Q: A binder lying along an exposed β-strand has to satisfy backbone hydrogen bonds while fitting its side chains among greasy and charged neighbours. That is the problem posed by this site on bacterial L-rhamnose 1-epimerase.

The target sequence is: MAARYRDLHAHSWPSVDRRLKECHIQNFSIHQCEIEGKLYLFAYLEYTGKDFEADMKKMADDPETQRWWKETDPCQIPLPDAAAKGKIWSDMTEVYFLK

The starting 80-residue minibinder is: MKPIQEIRLSKKDRKSPKLLGKKQAKAFLEMLKAVREEEGLPPDEDVTDLIDEFGVRIINEDDDPNFIPIMQVTRLKEDQ

Structure prediction before any mutation:
Amino acid sequence: MAARYRDLHAHSWPSVDRRLKECHIQNFSIHQCEIEGKLYLFAYLEYTGKDFEADMKKMADDPETQRWWKETDPCQIPLPDAAAKGKIWSDMTEVYFLK
Amino acid sequence: MKPIQEIRLSKKDRKSPKLLGKKQAKAFLEMLKAVREEEGLPPDEDVTDLIDEFGVRIINEDDDPNFIPIMQVTRLKEDQ
Repeated sequence: MAARYRDLHAHSWPSVDRRLKECHIQNFSIHQCEIEGKLYLFAYLEYTGKDFEADMKKMADDPETQRWWKETDPCQIPLPDAAAKGKIWSDMTEVYFLK
Repeated sequence: MKPIQEIRLSKKDRKSPKLLGKKQAKAFLEMLKAVREEEGLPPDEDVTDLIDEFGVRIINEDDDPNFIPIMQVTRLKEDQ
């Protein structure tokens, strides 16, 4: 599924890209690496809006975004903590920042 | 200590959240309050500890970046 995931993002859908921007997402990047023979995805993004819950609901209600997730979700394997919450992505805690 | 060069280069090569200003902090707190209300928790409980849990930096009110950084991880299914 890794090749499919990369191909999907190399030819991302303009409608989905536009919805992300409408929901105040910027500087969104996804990086792949291999750790002990397993592939991991690390996502960094920035939210600039005023009401995160409302914006995430707008994204989730979008039919084009729903169709996109049907393509990407099967490529991903949630870590145990995300799976316990019915989610695909695990949140990461910042432990250091240097300007 | 593990090499943090890869992590720092990633953060350094992207817009650093060094400027989490008053607007972003307010937006983040309002989001946390809304989640707590939806789950039936008291709305007036101190949520500043949750900000620390999420790793959001709240900078003084003179700073001006208006964004909340989010970093997440999952696994990718290998090719068969």

How do they meet?

A: All structures and binding effects here are model predictions, with no experiment behind them. The binder's third strand pairs with the target's backbone between Leu39 and Tyr47, and its tail meets the target's amino terminus.

Q: What does p.Val35His do in the binder's second helix?

A: Val35 has no lasting contact with the target. Predicted affinity is essentially unchanged, so the starting design remains the running best. The binder shifts, but histidine finds no steady partner either.

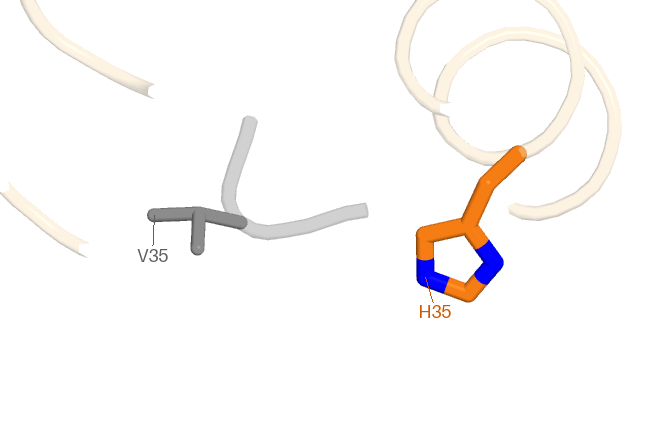
Binder p.Val35His, with the old binder overlaid on the new pose, the old side chain gray and the new orange; target residues, elsewhere blue, are too distant to draw. Dashes in these pictures mark polar contacts in a single prediction; some don't hold up in repeat predictions, and the text doesn't count them.

Q: And p.Ala27Lys + p.Thr74Phe?

A: Helical Ala27 has no regular partner. Thr74, in the third strand, pairs with target Leu41, touches Gln76 and Trp89, and hydrogen-bonds to the backbones of Ile77 and Ile88. Predicted affinity falls sharply, and the mutant cannot be placed reliably. A phenyl ring may crowd position 74, though either replacement could be responsible.

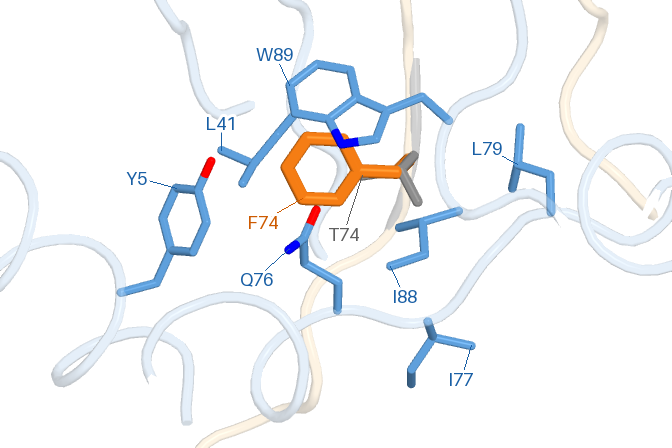
Binder p.Thr74Phe among target Leu41, Gln76, Ile88 and Trp89.

Q: What about p.Leu76Tyr + p.Lys77Leu, where that strand ends?

A: Leu76 nestles among target residues including Tyr5, Leu39 and Leu41, while binder Lys77 hydrogen-bonds to the backbones of target Ala2, Pro74 and Cys75. The pair is expected to hurt. No dependable pose emerges, so disruption of this close fit is only a guess.

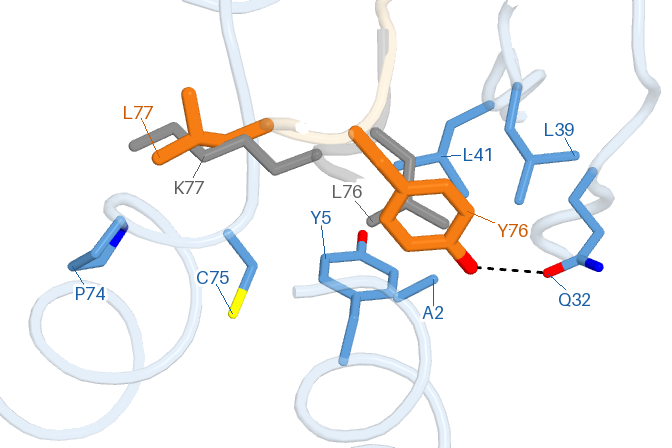
Binder p.Leu76Tyr + p.Lys77Leu near target Tyr5, Leu39, Pro74 and Cys75.

Q: How does p.Glu78Tyr fare in the tail?

A: Glu78 hydrogen-bonds to the backbones of target Met1 and Leu39. The mutant underperforms in silico. Its placement is uncertain, but tyrosine may be unable to reproduce glutamate's bond to Leu39.

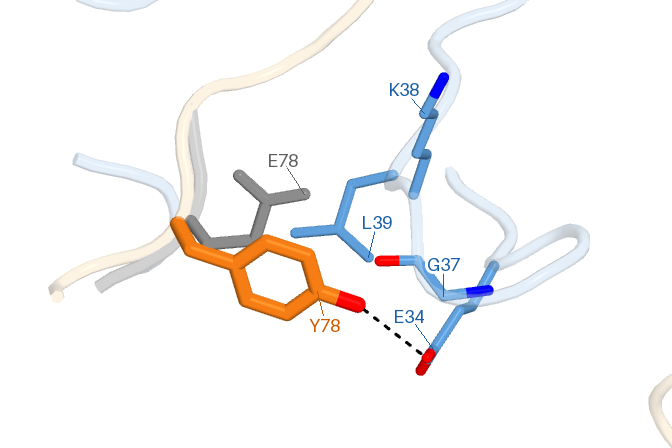
Binder p.Glu78Tyr beside target Glu34, Gly37, Lys38 and Leu39.

Q: What happens with p.Gln24Trp + p.Gln72Leu?

A: Gln24, in the second helix, makes no consistent contact. Strand residue Gln72 pairs with target Ala43, touches Trp89 and Ser90, and hydrogen-bonds to Asp91. Predicted affinity rises, making this the running best.

Trp24 lies against target Phe42 and Met92 and bonds to Ala43's backbone, while Leu72 keeps the strand pairing and reaches target Leu45. The binder also moves, bringing its Leu9 and Leu20 onto target Tyr44 and its Arg14 into a salt bridge with Glu46. Burying more nonpolar surface probably helps, although neither replacement is isolated.

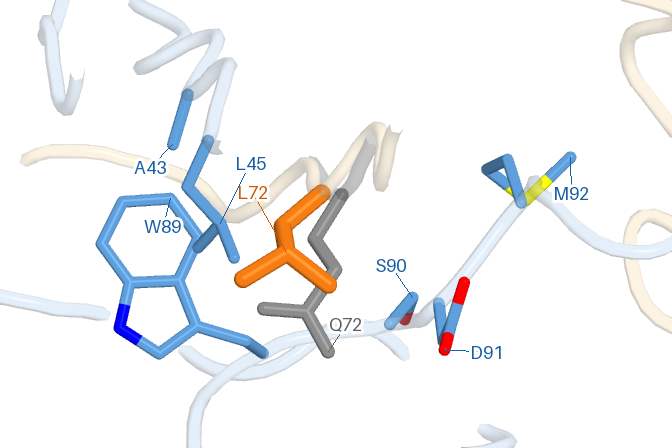
Binder p.Gln72Leu near target Ala43, Leu45, Trp89 and Asp91.

Q: On that background, what does p.Pro17His do?

A: Pro17, in the second helix, only grazes target Ser29. Predicted affinity decreases greatly. Histidine contacts target Asn27 and Ser29, but binder Trp24 loses its hydrogen bond, and binder Leu29 and Ile51 lose contacts too. Proline's rigidity may help position the helix.

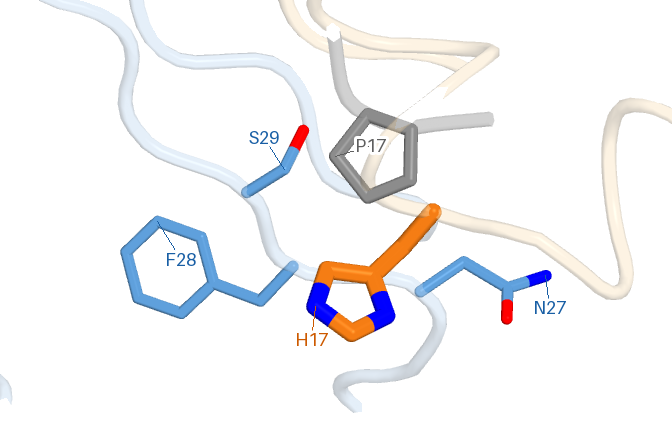
Binder p.Pro17His beside target Asn27, Phe28 and Ser29.

Q: And p.Leu9Phe + p.Asp49Met?

A: Leu9, in the first strand, rests on target Tyr44, and loop residue Asp49 on target Pro80. This mutant is expected to hurt badly. Without a trustworthy pose, the contacts cannot explain why or apportion the blame.

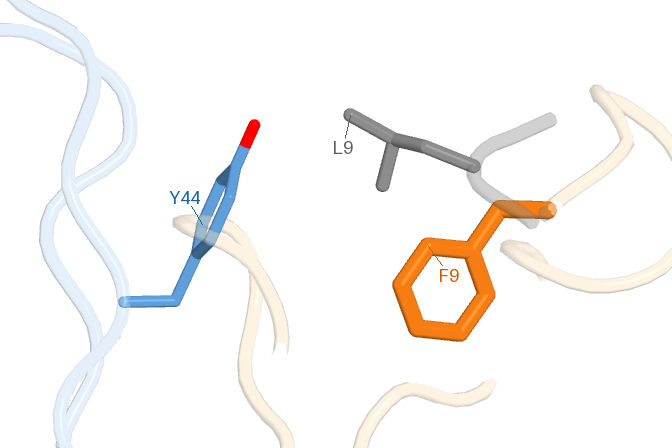
Binder p.Leu9Phe near target Tyr44, with the mutant overlaid on the earlier design's pose.

Q: What comes of p.Trp24Met + p.Leu72Lys?

A: Trp24 covers target Phe42 and Met92, and Leu72 touches target Ala43, Leu45, Trp89 and Asp91. The mutant outperforms the running best in silico and takes its place. Met24 fits against target His31, Phe42, Ala43 and Tyr44, while Lys72 retains the backbone pairing and forms a salt bridge with Asp91. Flexible methionine plausibly suits the aromatic surface, and lysine the acidic neighbour, but their separate contributions are unknown.

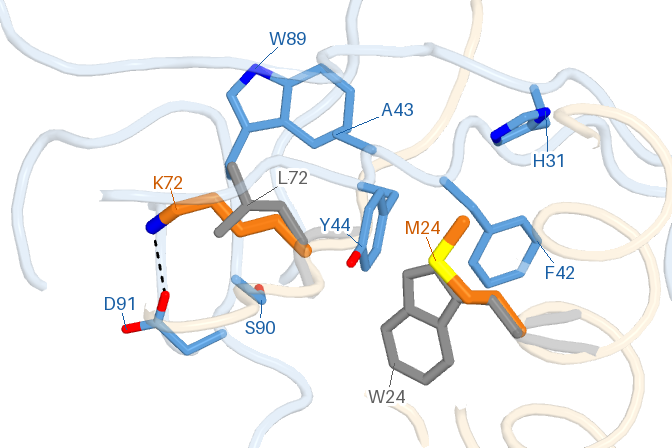
Binder p.Trp24Met + p.Leu72Lys with target His31, Phe42, Tyr44, Trp89 and Asp91.

Q: What about p.Asn60Phe, in the second strand?

A: Asn60 has no stable partner on the target. Predicted affinity increases, and the replacement is carried forward. Phe60 meets target Phe97, suggesting useful aromatic packing, and binder Met1 gains contacts with target Asp91 and Met92.

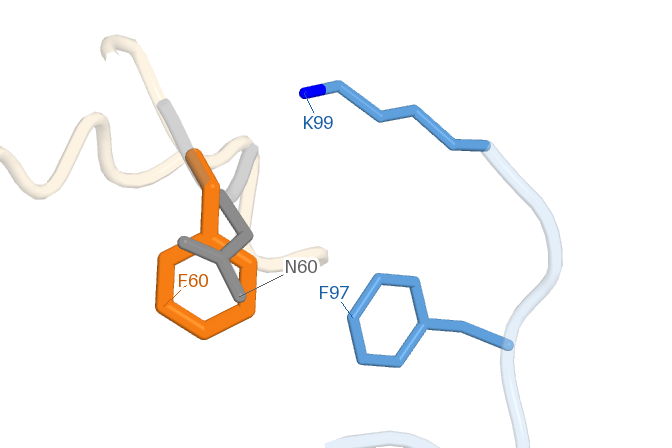
Binder p.Asn60Phe beside target Phe97 and Lys99.

Q: How does p.Asp49Ala turn out?

A: Asp49 leans on target Pro80. Predicted affinity falls steeply. Alanine still touches Pro80, although binder Met1 loses contacts with target residues 91 to 93. The local contacts do not explain so large a loss; aspartate might support the loop's shape.

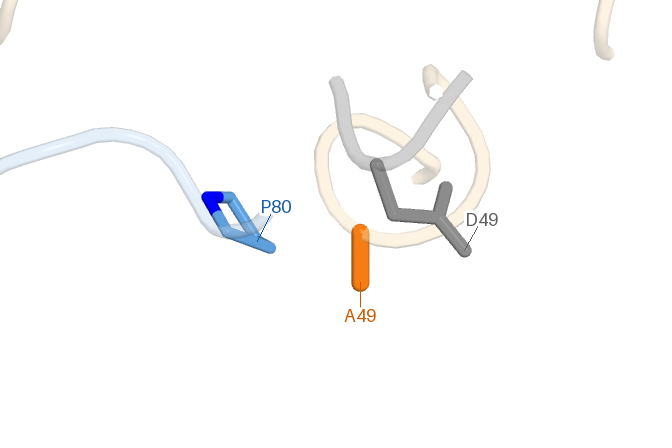
Binder p.Asp49Ala next to target Pro80.

Q: And p.Lys72Phe + p.Asp79Glu?

A: Lys72 holds the salt bridge to target Asp91, and Asp79, in the tail, bonds to the backbones of target Met1, Ala2 and Ala3. Together the replacements are expected to hurt. Phe72 packs more broadly, reaching target Leu45, but cannot pair charges, and Glu79 keeps only the Ala3 hydrogen bond. Either polar loss could matter.

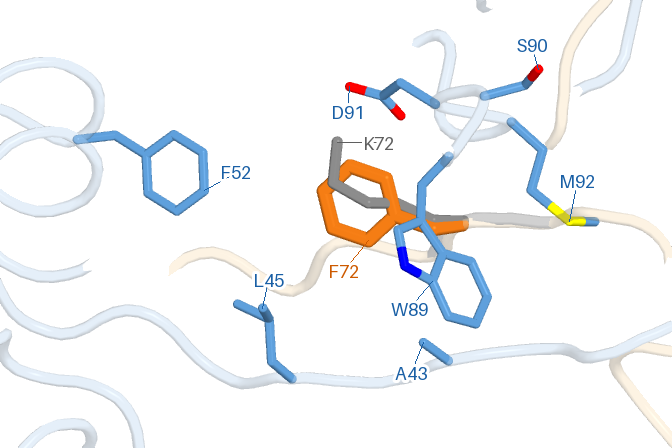
Binder p.Lys72Phe among target Leu45, Phe52, Trp89 and Asp91.

Q: What does p.Val56Ala + p.Asp64Pro do?

A: Val56, in the second strand, both packs and pairs backbones with target Met92. Loop residue Asp64 forms a salt bridge with target Lys99. Predicted affinity decreases. Ala56 keeps only the backbone bond, and Pro64 merely brushes target Leu98, so lost packing, lost charge pairing or both may be responsible.

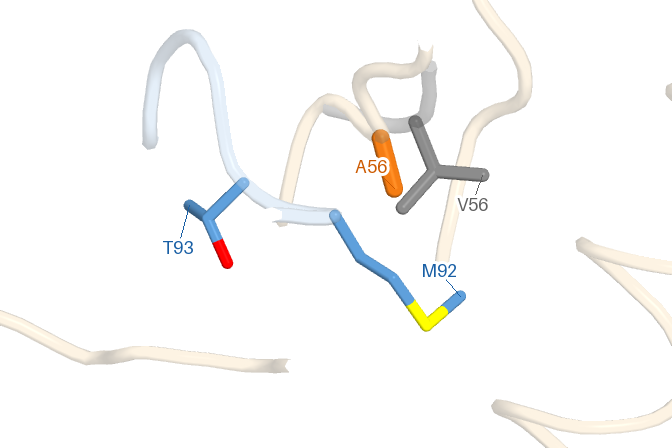
Binder p.Val56Ala beside target Met92 and Thr93.

Q: What about p.Met1Leu + p.Val73Ala?

A: The binder's Met1 lies along target Asp91 through Glu94, and its strand residue Val73 touches target Phe42 and Met92 and pairs with Ser90. In silico, the mutant underperforms. Leu1 has no lasting contact, while Ala73 keeps valine's partners. Binder Phe28, Thr48 and Asp49 lose contacts, suggesting looser packing that cannot be assigned to one replacement.

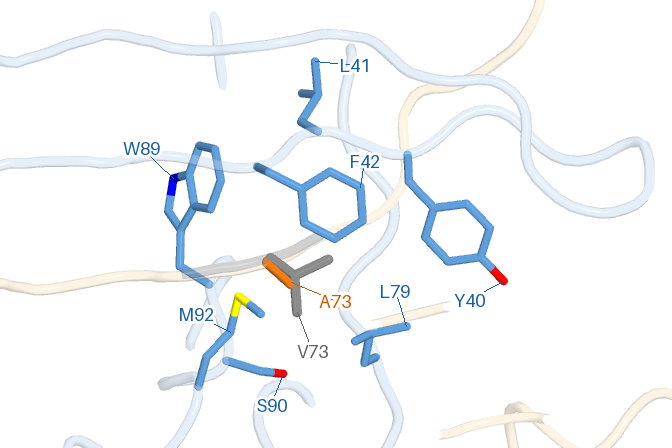
Binder p.Val73Ala near target Phe42, Leu79, Ser90 and Met92.

Q: How does the loop replacement p.Asp52Lys fare?

A: Asp52 sits against target Asp81, a like charge. Predicted affinity holds about level, and the running best stays. Lysine removes the apparent repulsion but scarcely reaches Asp81, so this pairing probably matters little. Binder Met1 loses contacts here too, which argues against their explaining the earlier losses.

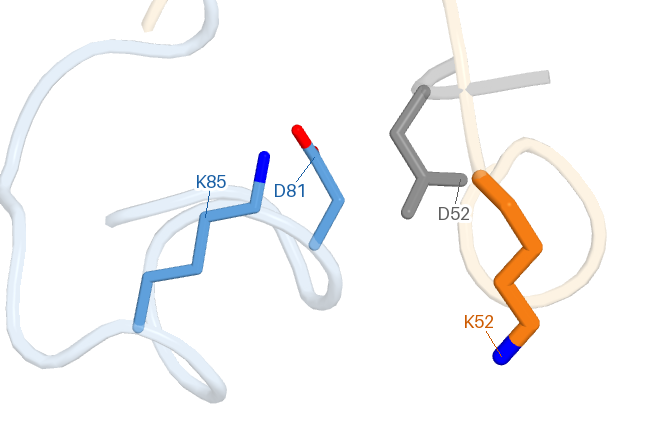
Binder p.Asp52Lys near target Asp81 and Lys85.

Q: And p.Thr74Gly?

A: Thr74 sits among target Leu41, Gln76, Ile88 and Trp89, with hydrogen bonds to the backbones of Leu41, Ile77 and Ile88. The replacement is expected to help, and this becomes the running best. Glycine retains only the Leu41 pairing, but binder Phe28 and Phe54 gain contact with target Leu79, and binder Lys2 forms a salt bridge with Glu94. Removing the side chain may let the surrounding interface settle more favorably.

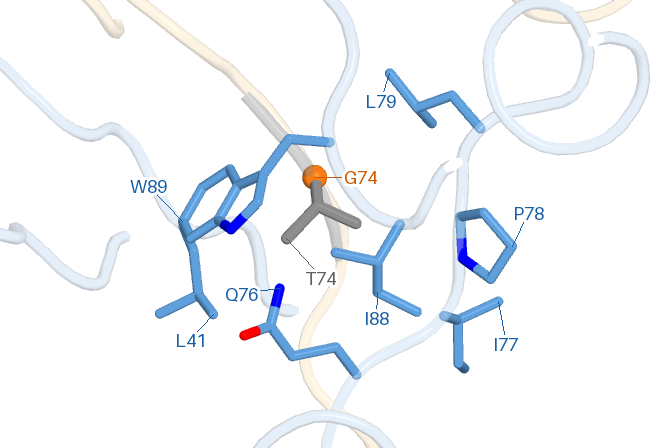
Binder p.Thr74Gly among target Leu41, Gln76, Leu79, Ile88 and Trp89.

Q: What happens with p.Gly74Trp?

A: Gly74 contacts the target only through that backbone bond. Predicted affinity falls a long way. Tryptophan touches target Ile30, Leu41, Ile88 and Trp89, among others, and hydrogen-bonds to Gln76, yet the gains at Leu79 and Glu94 disappear. Bulk here probably disturbs the wider fit, consistent with the earlier mutant containing Phe74.

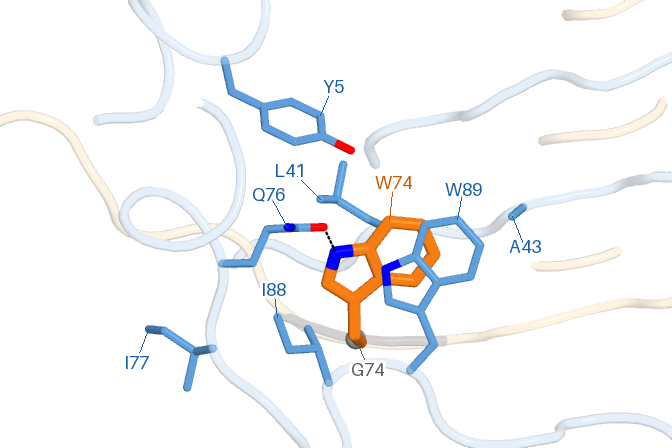
Binder p.Gly74Trp among target Leu41, Gln76, Ile88 and Trp89.

Q: Which design comes out best overall?

A: The one carrying p.Gln24Met + p.Asn60Phe + p.Gln72Lys + p.Thr74Gly, which far outperforms the start in silico and has a confidently predicted interface.

Its sequence is: MKPIQEIRLSKKDRKSPKLLGKKMAKAFLEMLKAVREEEGLPPDEDVTDLIDEFGVRIIFEDDDPNFIPIMKVGRLKEDQ

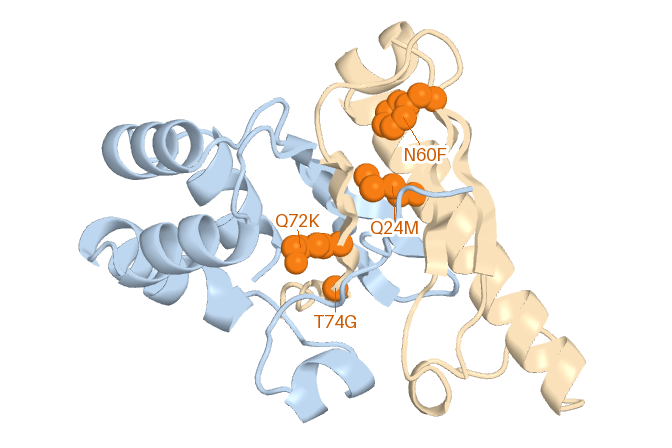
The final complex, with the target pale blue, the binder pale orange and side chains differing from the start as orange spheres.

Q: So what does this target want from a binder?

A: The predictions favor a strand, binder residues 68 to 76, paired with the target's backbone, followed by a tail that hydrogen-bonds to its amino terminus. Along it they favor nonpolar Ile70, Val73 and Leu76, a positive side chain at 72 facing target Asp91, glycine at 74, and the original Lys77, Glu78 and Asp79.

Around that strand, they favor hydrophobic cover for target Phe42, Tyr44, Leu79 and Met92, supplied by binder Leu9, Leu20, Met24, Phe28, Phe54 and Val56. Phenylalanine at 60 is also favored, although its contact with target Phe97 does not persist in the final model. Several of these preferences rest on paired replacements or on contacts alone.

They disfavor bulk at binder position 74, replacing Pro17 or Asp49, and giving up the tail's hydrogen bonds. A side chain that gains contacts locally can still lower predicted affinity when the rest of the interface loses them.